# Changing an antibody Fv against a pyridoxamine 5'-phosphate oxidase family protein

The target, from the Terrabacteria group: MELNVDDFIETVRTEEIMFLATAAGDEVSVRPVSPLMGEGNVVYFYTSKDSRKYRQMKENPVAAFVIGAAGRYQAEGTVRFLGSVFSEENEELNGQYRAKYRGAFEEAAPGEDMESNEFIAFDLKTLKGWIFDTENPEIPIGKGELTFA

The starting Fv: VH: DVQLQESGPSLVKPSQTLSLTCSVTGDSKKKKFRSWIRKFPGNRLEYMGYVGNDEYTYYNPSLKSRISITRDTSKNQYYLDLNSVTTEDTATYYCANFSLNYWGQGTLVTVSA VL: DIVLTQSPATLSVTPGNSVSLSCRASQSGSKLLHWYQQKSHESPRLLIKFVSTLESGIPSRFSGSGSGTDFTLSINSVETEDFGMYFCQQVRGNTVTFGGGTKLEIK

Co-folded model of the target and the binder:
């Protein structure tokens, strides 16, 4: 049995938190971010351009995340920077975020302006996760891996 | 330069459906969201809703049983249908982008017997 | 349901004087609050976004402030072209709400 990509997609759609790891040199950090499932093996999130994770991703676009209960899915890939959450190019993504996340973009963090947040695209490269029996979905039967082109 | 132009009948009878078109010219094709807003006599503005891709519409709850906002991707046109109108639906109707920073010129629709 | 209450409904001013227009939200927490001007026979024009950020091309005599539930549009030294309707507008989640408007007229 292989990983169920449709289940991964649904997990990203329903989960409000993924734990994103970023690194620059020897500096590694992890924190929660708010995911949105995109098309074409892309997972979106946003962060302040003034954050440590933003600086780390600018230096090293390789990143990883964990999502789902008990670390159900583990992904590795690279990030792309999409610009301000309020830019014209990002209007659709902004609307999708505000539909999923109550209060999204309605306030700025202390010391930041309203336009500090930027959208980031995570392009999946590998996905690991638990494989479950369709008849007994609470019991894992193995672990799978997918690689994306 | 993107240009938004509302068109449709200027007079509609009570109980009929009000149907308007927003035509987009000079389109960059970057934007898929279009909003409809109306201004009543007495200068009150009401946001009616928006349409984006097929899965992203929003309707003002006060209108949700009567309103439909749709698009024709081949013509780059956006449509407002408001069912079962009354004289209280007399207003100037505008289309705009999602951020409401670029508006059409508006079209006055009078609902009268 | 979100209600934006603008006051006063009508404000009479002599050109050269300064004014402040009030917008009060029924719920706090959203700074997606914007101000529009609408002159006779024109479409609304965005003046201020995000409470206090001046839109490009808008004269610096316009300014915005506020937090929580109370927001203010200020016009320093009103000019004759400033007369017309002023609306606040707030976004909260998917809900887009306009205030009832303030008419700015010559005294």
């Amino acid at each position: 049995m292989e990983l169920n990509v449709d289940d991964f997609i649904e997990t990203v759609r329903t989960e409000e938190i993924m734990f994103l790891a970023t690194a620059a040199g020897d500096e590694v950090s992890v924190r929660p971010v708010s995911p949105l499932m995109g098309e074409g093996n892309v997972v979106y999130f946003y962060t302040s351009k003034d954050s440590r994770k933003y600086r780390q991703m600018k230096e090293n676009p390789v990143a990883a995340f964990v999502i789902g209960a008990a670390g159900r899915y583990q992904a590795e890939g690279t990030v792309r920077f999409l610009g301000s959450v309020f830019s014209e190019e990002n209007e659709e993504l902004n609307g999708q975020y505000r539909a999923k996340y109550r209060g999204a973009f309605e306030e700025a963090a202390p010391g930041e302006d309203m336009e500090s947040n930027e959208f980031i695209a995570f392009d999946l490269k590998t996905l690991k996760g638990w494989i479950f029996d369709t008849e007994n979905p609470e019991i894992p039967i193995g672990k799978g891996e997918l690689t994306f082109a | 330069d993107v240009q938004l132009q509302e068109s449709g009948p200027s007079l509609v009878k009570p109980s009929q459906t009000l149907s308007l078109t927003c035509s987009v010219t000079g389109d960059s094709k970057k934007k898929k969201f279009r909003s409809w807003i109306r201004k009543f006599p007495g200068n009150r503005l009401e946001y009616m809703g928006y349409v984006g891709n097929d899965e992203y519409t929003y309707y003002n709850p006060s209108l949700k049983s009567r309103i439909s906002i749709t698009r024709d991707t081949s013509k780059n046109q956006y449509y407002l249908d408001l069912n079962s109108v009354t004289t209280e639906d007399t207003a100037t109707y505008y289309c705009a982008n999602f951020s409401l920073n670029y508006w059409g010129q508006g079209t006055l629709v009078t609902v009268s017997a | 349901d979100i209600v934006l209450t603008q006051s006063p409904a009508t404000l009479s001013v002599t050109p050269g004087n300064s004014v402040s227009l009030s917008c009060r939200a029924s719920q706090s927490g959203s700074k997606l609050l914007h101000w529009y001007q609408q002159k006779s026979h024109e479409s609304p024009r965005l003046l201020i976004k995000f409470v206090s950020t001046l839109e490009s091309g808008i004269p610096s005599r316009f300014s915005g402030s506020g937090s929580g539930t109370d927001f203010t549009l200020s016009i320093n030294s009103v000019e004759t072209e400033d007369f017309g309707m002023y609306f606040c507008q707030q976004v909260r989640g998917n809900t887009v709400t306009f205030g009832g408007g303030t008419k700015l007229e010559i005294k």

The site spans a helix bearing E91, E92, Q96 and R98, and flanking loops that mix glutamates (E88, E106, E115) with hydrophobic residues (F86, F105, M114). All structures and binding effects here are computed; none are measured.

H: and L: mark the antibody's heavy and light chains, and unprefixed residues are the target's. Numbering is sequential along each chain. Each candidate is compared with the parent sequence, the best design so far.

## H:Y56D

H:Y56, in CDR-H2, rests against Q96. Can aspartate replace it?

Prediction: The change is predicted to be strongly deleterious. The candidate cannot be placed reliably, so its contacts are unknown. Trading a broad ring for a negative charge may suit this acidic surface poorly.

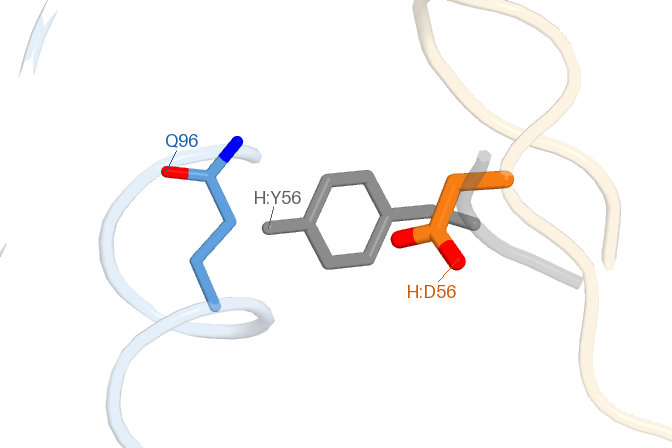
H:Y56D near Q96, overlaid on the parent's pose, with the old side chain gray, the new one orange and target residues blue. Each close-up shows one of several predicted models, with close polar atoms joined by dashes; the text follows the consensus of the predictions, so the two can differ.

## L:G29R and L:K49G

L:G29 in CDR-L1 grazes E106 and E107, and framework residue L:K49 grazes E115. What follows from adding one positive charge and removing another?

Prediction: Predicted affinity falls sharply. No dependable binding geometry emerges, and either change could be responsible.

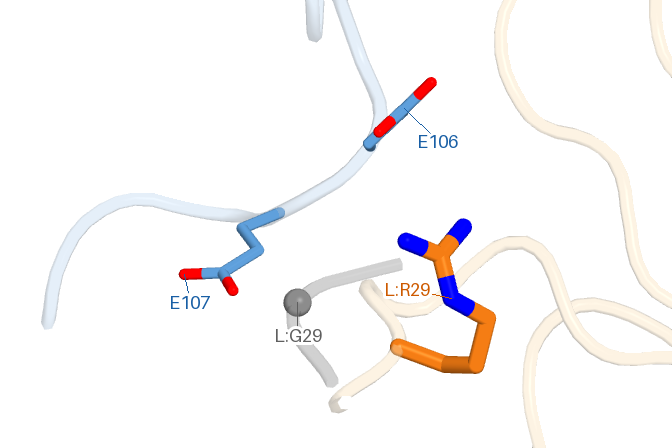
L:G29R beside E106 and E107, overlaid on the parent's pose.

## H:S99F

H:S99, in CDR-H3, only brushes E91. What does a large aromatic side chain do here?

Prediction: The candidate is predicted to bind better and becomes the parent sequence. H:F99 lies against F86, E91 and N94, while neighboring H:F98 also reaches N94. The ring probably buries surface that serine leaves uncovered.

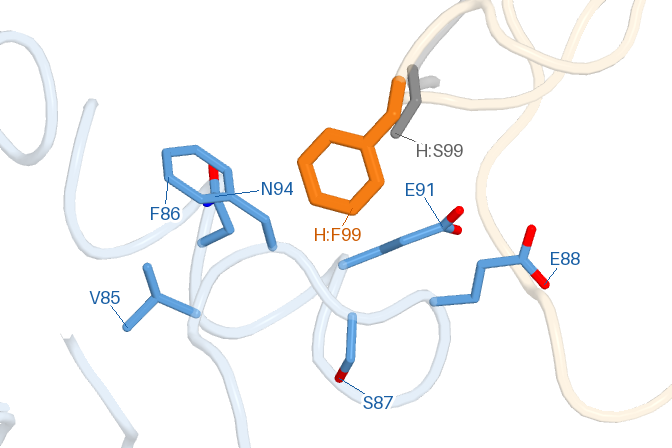
H:S99F among F86, E91 and N94.

## H:K31N and L:L32F

In the first CDR of each chain, H:K31 forms a salt bridge with E88 and L:L32 nestles against F86, F105, E106 and M114. How do asparagine and phenylalanine compare?

Prediction: The pair is predicted to destabilize the complex greatly. H:N31 meets E91 instead of E88. L:F32 keeps leucine's partners, but L:S30 loses E106. The missing bridge or crowding by the ring could contribute.

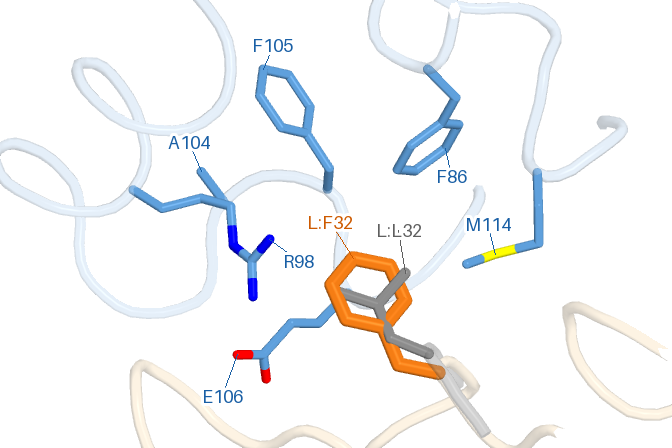
L:L32F with F86, F105, E106 and M114.

## H:F98L and H:Y102D

In CDR-H3, H:F98 covers E91, N94, G95 and R98, and H:Y102 hydrogen-bonds to E88. What happens without both rings?

Prediction: The changes are predicted to be neutral, and the parent stays. H:L98 retains only E91, H:D102 puts a like charge near E88, and the H:K31 bridge disappears. H:F33 gains Q96, but the contacts do not explain this tolerance.

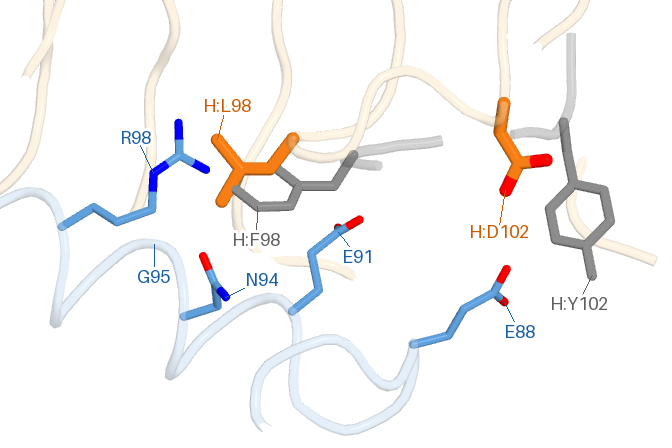
H:F98L and H:Y102D with E88, E91, N94, G95 and R98.

## L:S30K

L:S30, in CDR-L1, sits against E106. Does lysine suit this acidic loop?

Prediction: Predicted affinity falls. L:K30 forms a salt bridge with E107, but the H:K31 bridge to E88 and the L:G93 backbone hydrogen bond to R98 are lost. The longer side chain may shift the Fv at a cost the new bridge cannot repay.

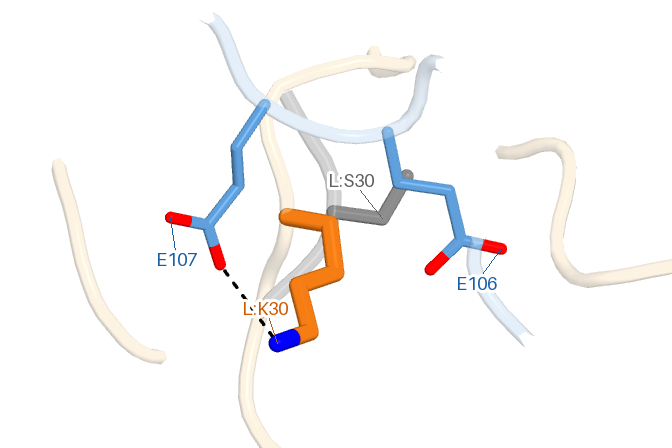
L:S30K beside E106 and E107.

## L:F50I

L:F50, in CDR-L2, contacts F86, M114 and E115. Can a branched hydrophobic residue do the same job?

Prediction: The candidate is predicted to bind worse. Isoleucine reaches the same partners, though the bond from L:G93 to R98 is lost. The patch may fit the particular shape of a phenyl ring.

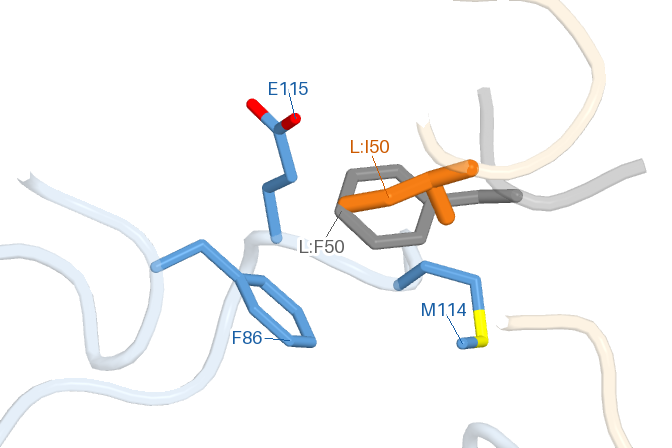
L:F50I with F86, M114 and E115.

## H:N101R and L:R92Y

H:N101 in CDR-H3 has marginal contact with E88, as does L:R92 in CDR-L3 with E106. What do arginine and tyrosine bring?

Prediction: The pair is predicted to be beneficial, and both changes enter the parent sequence. H:R101 forms a salt bridge with E88 as H:K31 lets go, and H:N97 and H:K32 gain hydrogen bonds to that glutamate. L:Y92 stays peripheral. The network around E88 is a plausible cause, though neither change is tested alone.

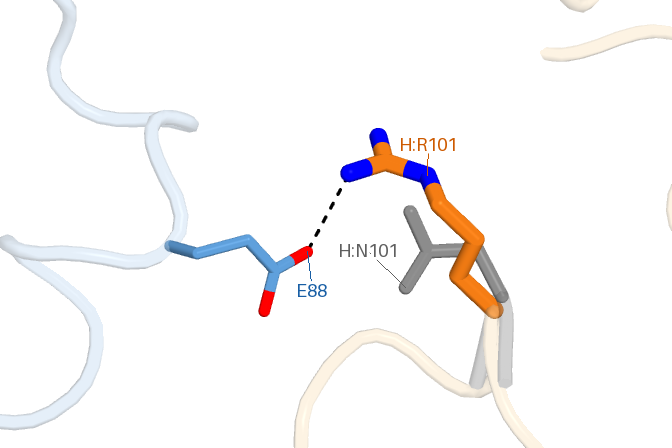
H:N101R beside E88.

## L:V91R

L:V91, in CDR-L3, lightly touches R98 and E106. How does arginine fare between these opposite charges?

Prediction: The change is predicted to destabilize the complex. L:R91 presses against the like-charged R98, and L:L32 loses F105. A larger, polar side chain probably fits poorly here, with repulsion adding to the cost.

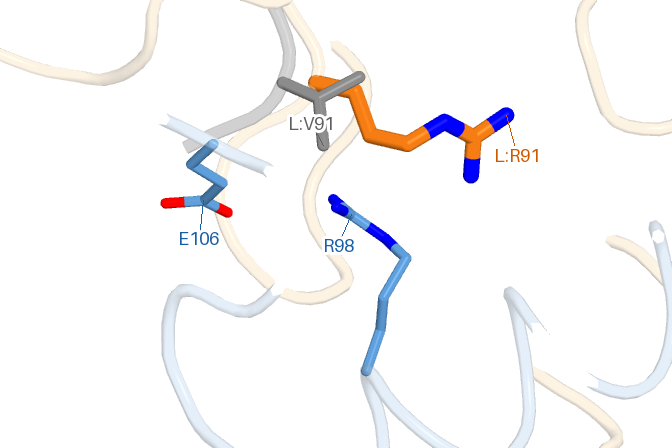
L:V91R with R98 and E106.

## H:F99Y and L:S30G

H:F99 now touches F86, E88, E91 and N94, while L:S30 meets E106. What if one gains a hydroxyl and the other loses its side chain?

Prediction: Predicted affinity drops steeply. H:Y99 hydrogen-bonds to the backbone of V85 and S87, but its contact with E88 goes, as does the H:N97 bond to E88. L:G30 hardly reaches E106, and L:L32 loses F105. The hydroxyl may reposition the ring, or glycine may loosen CDR-L1.

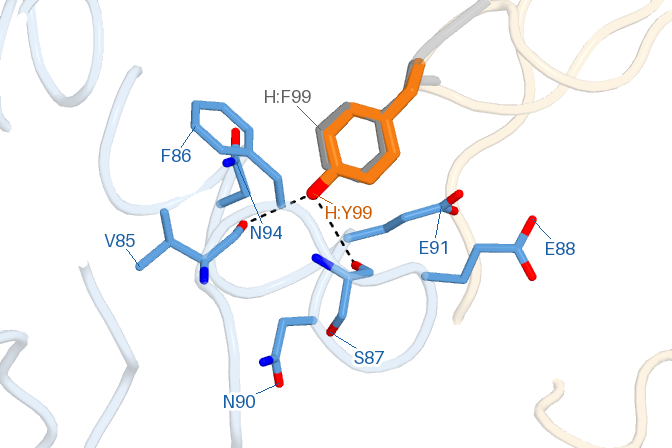
H:F99Y with V85, F86, S87, E91 and N94.

## L:G29N and L:V91H

L:G29 skims E106 and E107, and L:V91 skims R98 and E106. Do hydrogen-bonding side chains suit these positions?

Prediction: The candidate is predicted to bind worse. L:H91 hydrogen-bonds to R98, L:K31 gains E107, and L:N29 remains marginal. The contacts do not explain the decline; extra bulk at L:91 or the loss of glycine's flexibility might.

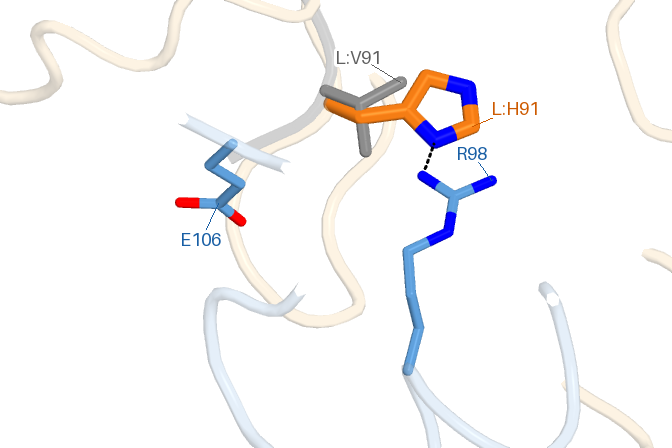
L:V91H with R98 and E106.

## H:K32R and L:L32M

H:K32, in CDR-H1, hydrogen-bonds to the E88 backbone, and L:L32 lies against F86, F105, E106 and M114. Do two conservative changes matter?

Prediction: Predicted affinity is about the same, so the parent is retained. H:R32 keeps the backbone bond and adds a salt bridge with E89, while L:M32 loses M114. Gains and losses may cancel.

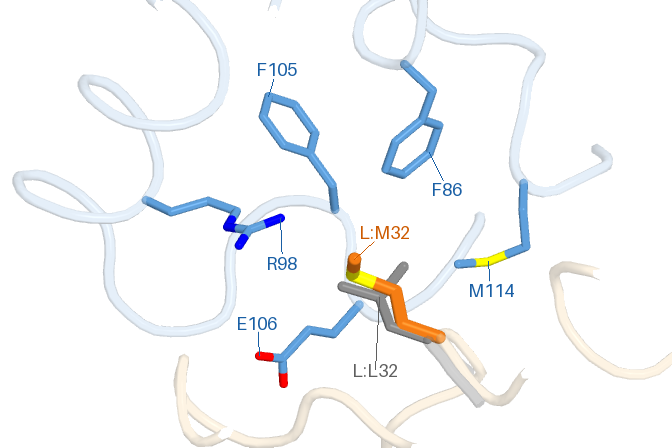
L:L32M with F86, F105, E106 and M114.

## L:V91K

L:V91 remains at the fringe of R98 and E106. Does lysine behave differently from arginine?

Prediction: The change is predicted to be deleterious. L:G93 regains its bond to R98, but L:K91 brings a positive charge close to that arginine and L:L32 again loses F105. Together, the replacements suggest a preference for a compact, nonpolar residue.

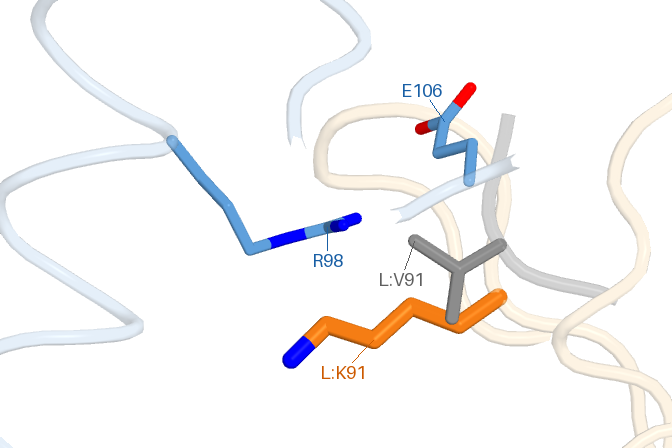
L:V91K with R98 and E106.

## H:N53S and L:S30Q

H:N53, in CDR-H2, hydrogen-bonds to E92, and L:S30 touches E106. What comes of shortening one polar side chain and lengthening the other?

Prediction: The candidate is predicted to bind much worse. H:S53 loses the hydrogen bond, while L:Q30 still meets E106. The lost bond is a likely contributor, although every candidate that replaces L:S30 also fares poorly.

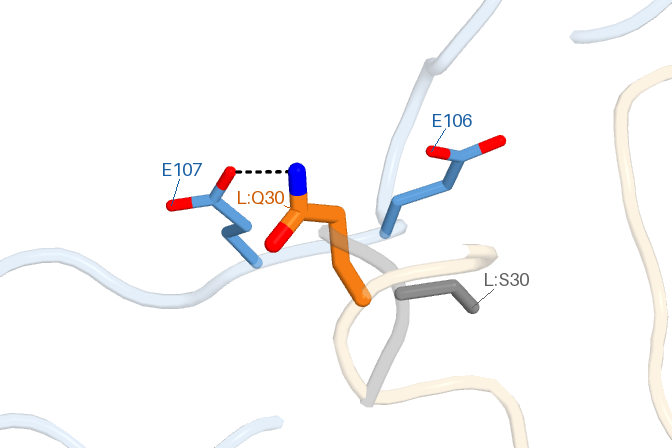
L:S30Q beside E106 and E107.

## L:F50Y

L:F50 still covers F86, M114 and E115. What does adding a hydroxyl do?

Prediction: Predicted affinity declines. Tyrosine keeps the same partners, and H:K31 even gains a salt bridge with E39, so the contacts offer no explanation. Taken with isoleucine, this suggests a close fit to the unmodified phenyl ring.

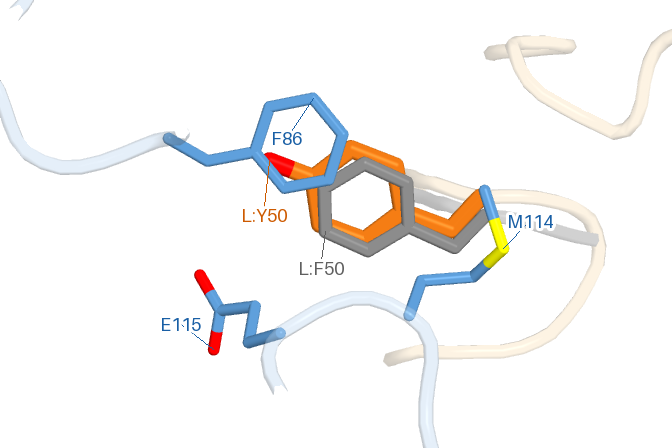
L:F50Y with F86, M114 and E115.

## H:G52R and L:G93D

H:G52 in CDR-H2 makes no lasting target contact, and L:G93 in CDR-L3 bonds to E106 through its backbone. Can these glycines take charged side chains?

Prediction: The pair is predicted to stabilize the complex and is carried forward. H:R52 lies along E92 and Q96, and L:D93 forms a salt bridge with R102 while keeping the backbone bond. H:R34 gains a bridge to E92, although H:F33 loses that residue and like-charged H:D54 draws near it. Better charge matching probably helps, but the two contributions cannot be separated.

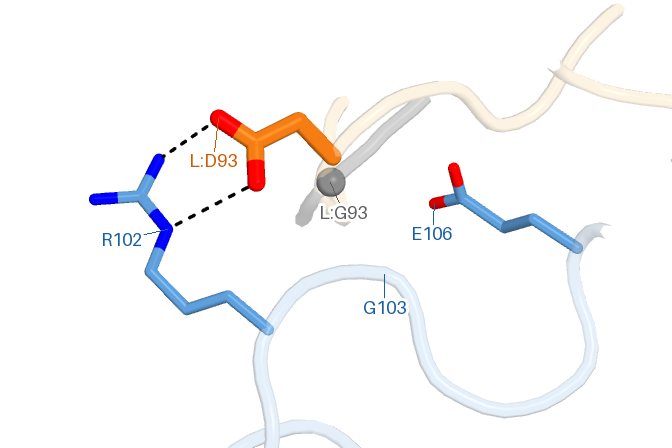
L:G93D with R102, G103 and E106.

## L:L32Y and L:N94D

L:L32 touches F86, F105, E106 and M114. L:N94, in CDR-L3, hydrogen-bonds to the R98 backbone and, through its own backbone, to E106. How do tyrosine and aspartate fare?

Prediction: The pair is predicted to be strongly deleterious. L:Y32 adds a hydrogen bond to the E107 backbone, but L:D94 loses R98 and places a negative charge near E106. H:R34, H:R52 and H:N53 all lose interactions with E92. Repulsion or ring bulk may displace the Fv.

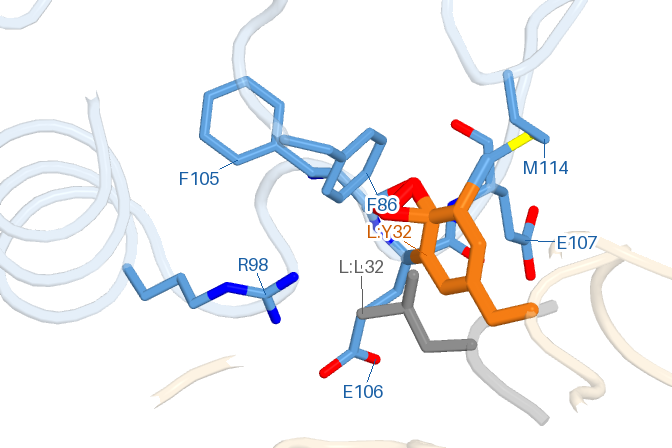
L:L32Y with F86, F105, E106, E107 and M114.

## The resulting design

The best design carries H:G52R, H:S99F, H:N101R, L:R92Y and L:G93D. It is predicted to bind far better than the starting Fv, with moderate confidence in the modelled interface.

Its sequence: VH: DVQLQESGPSLVKPSQTLSLTCSVTGDSKKKKFRSWIRKFPGNRLEYMGYVRNDEYTYYNPSLKSRISITRDTSKNQYYLDLNSVTTEDTATYYCANFFLRYWGQGTLVTVSA VL: DIVLTQSPATLSVTPGNSVSLSCRASQSGSKLLHWYQQKSHESPRLLIKFVSTLESGIPSRFSGSGSGTDFTLSINSVETEDFGMYFCQQVYDNTVTFGGGTKLEIK

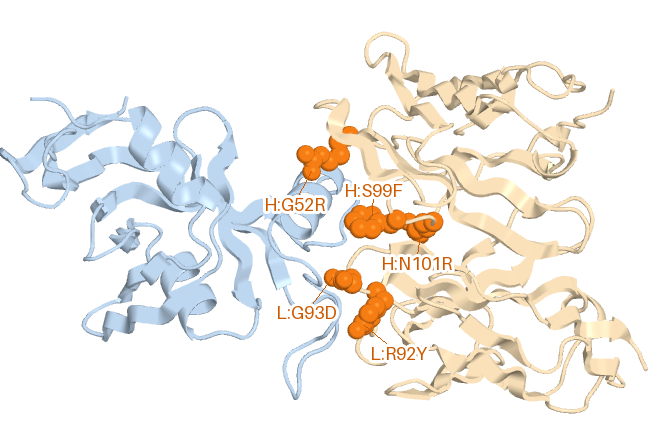
The final complex, with the target pale blue, the Fv pale orange and changed side chains as orange spheres.

## What this target wants from a binder

The predictions favor hydrophobic coverage around F86. Phenylalanine at H:99, the only gain traced to a single change, spans F86 and the adjoining helix. Phenylalanine at L:50 covers F86 and M114, and leucine at L:32 reaches F105 as well. Both candidates with an aromatic ring at L:32 fare much worse, though each carries a second change.

Around this core, the predictions favor well-placed polar partners: H:R34 for E91 and E92, H:R52 and H:N53 for E92, H:N97 for E88 and E91, L:D93 for R102, and uncharged L:N94 for R98. The backbones of L:K31, L:D93 and L:N94 hold E106. H:R101 arrives with a bridge to E88, but that bridge is not a clear feature of the final interface.

The predictions argue against aspartate in place of H:Y56, isoleucine or tyrosine at L:50, and positive charge at L:91 beside R98. They favor keeping L:S30 and L:V91 small. Even on this acidic surface, an extra salt bridge or hydrogen bond can accompany lower predicted affinity, so each should be weighed against the contacts it displaces.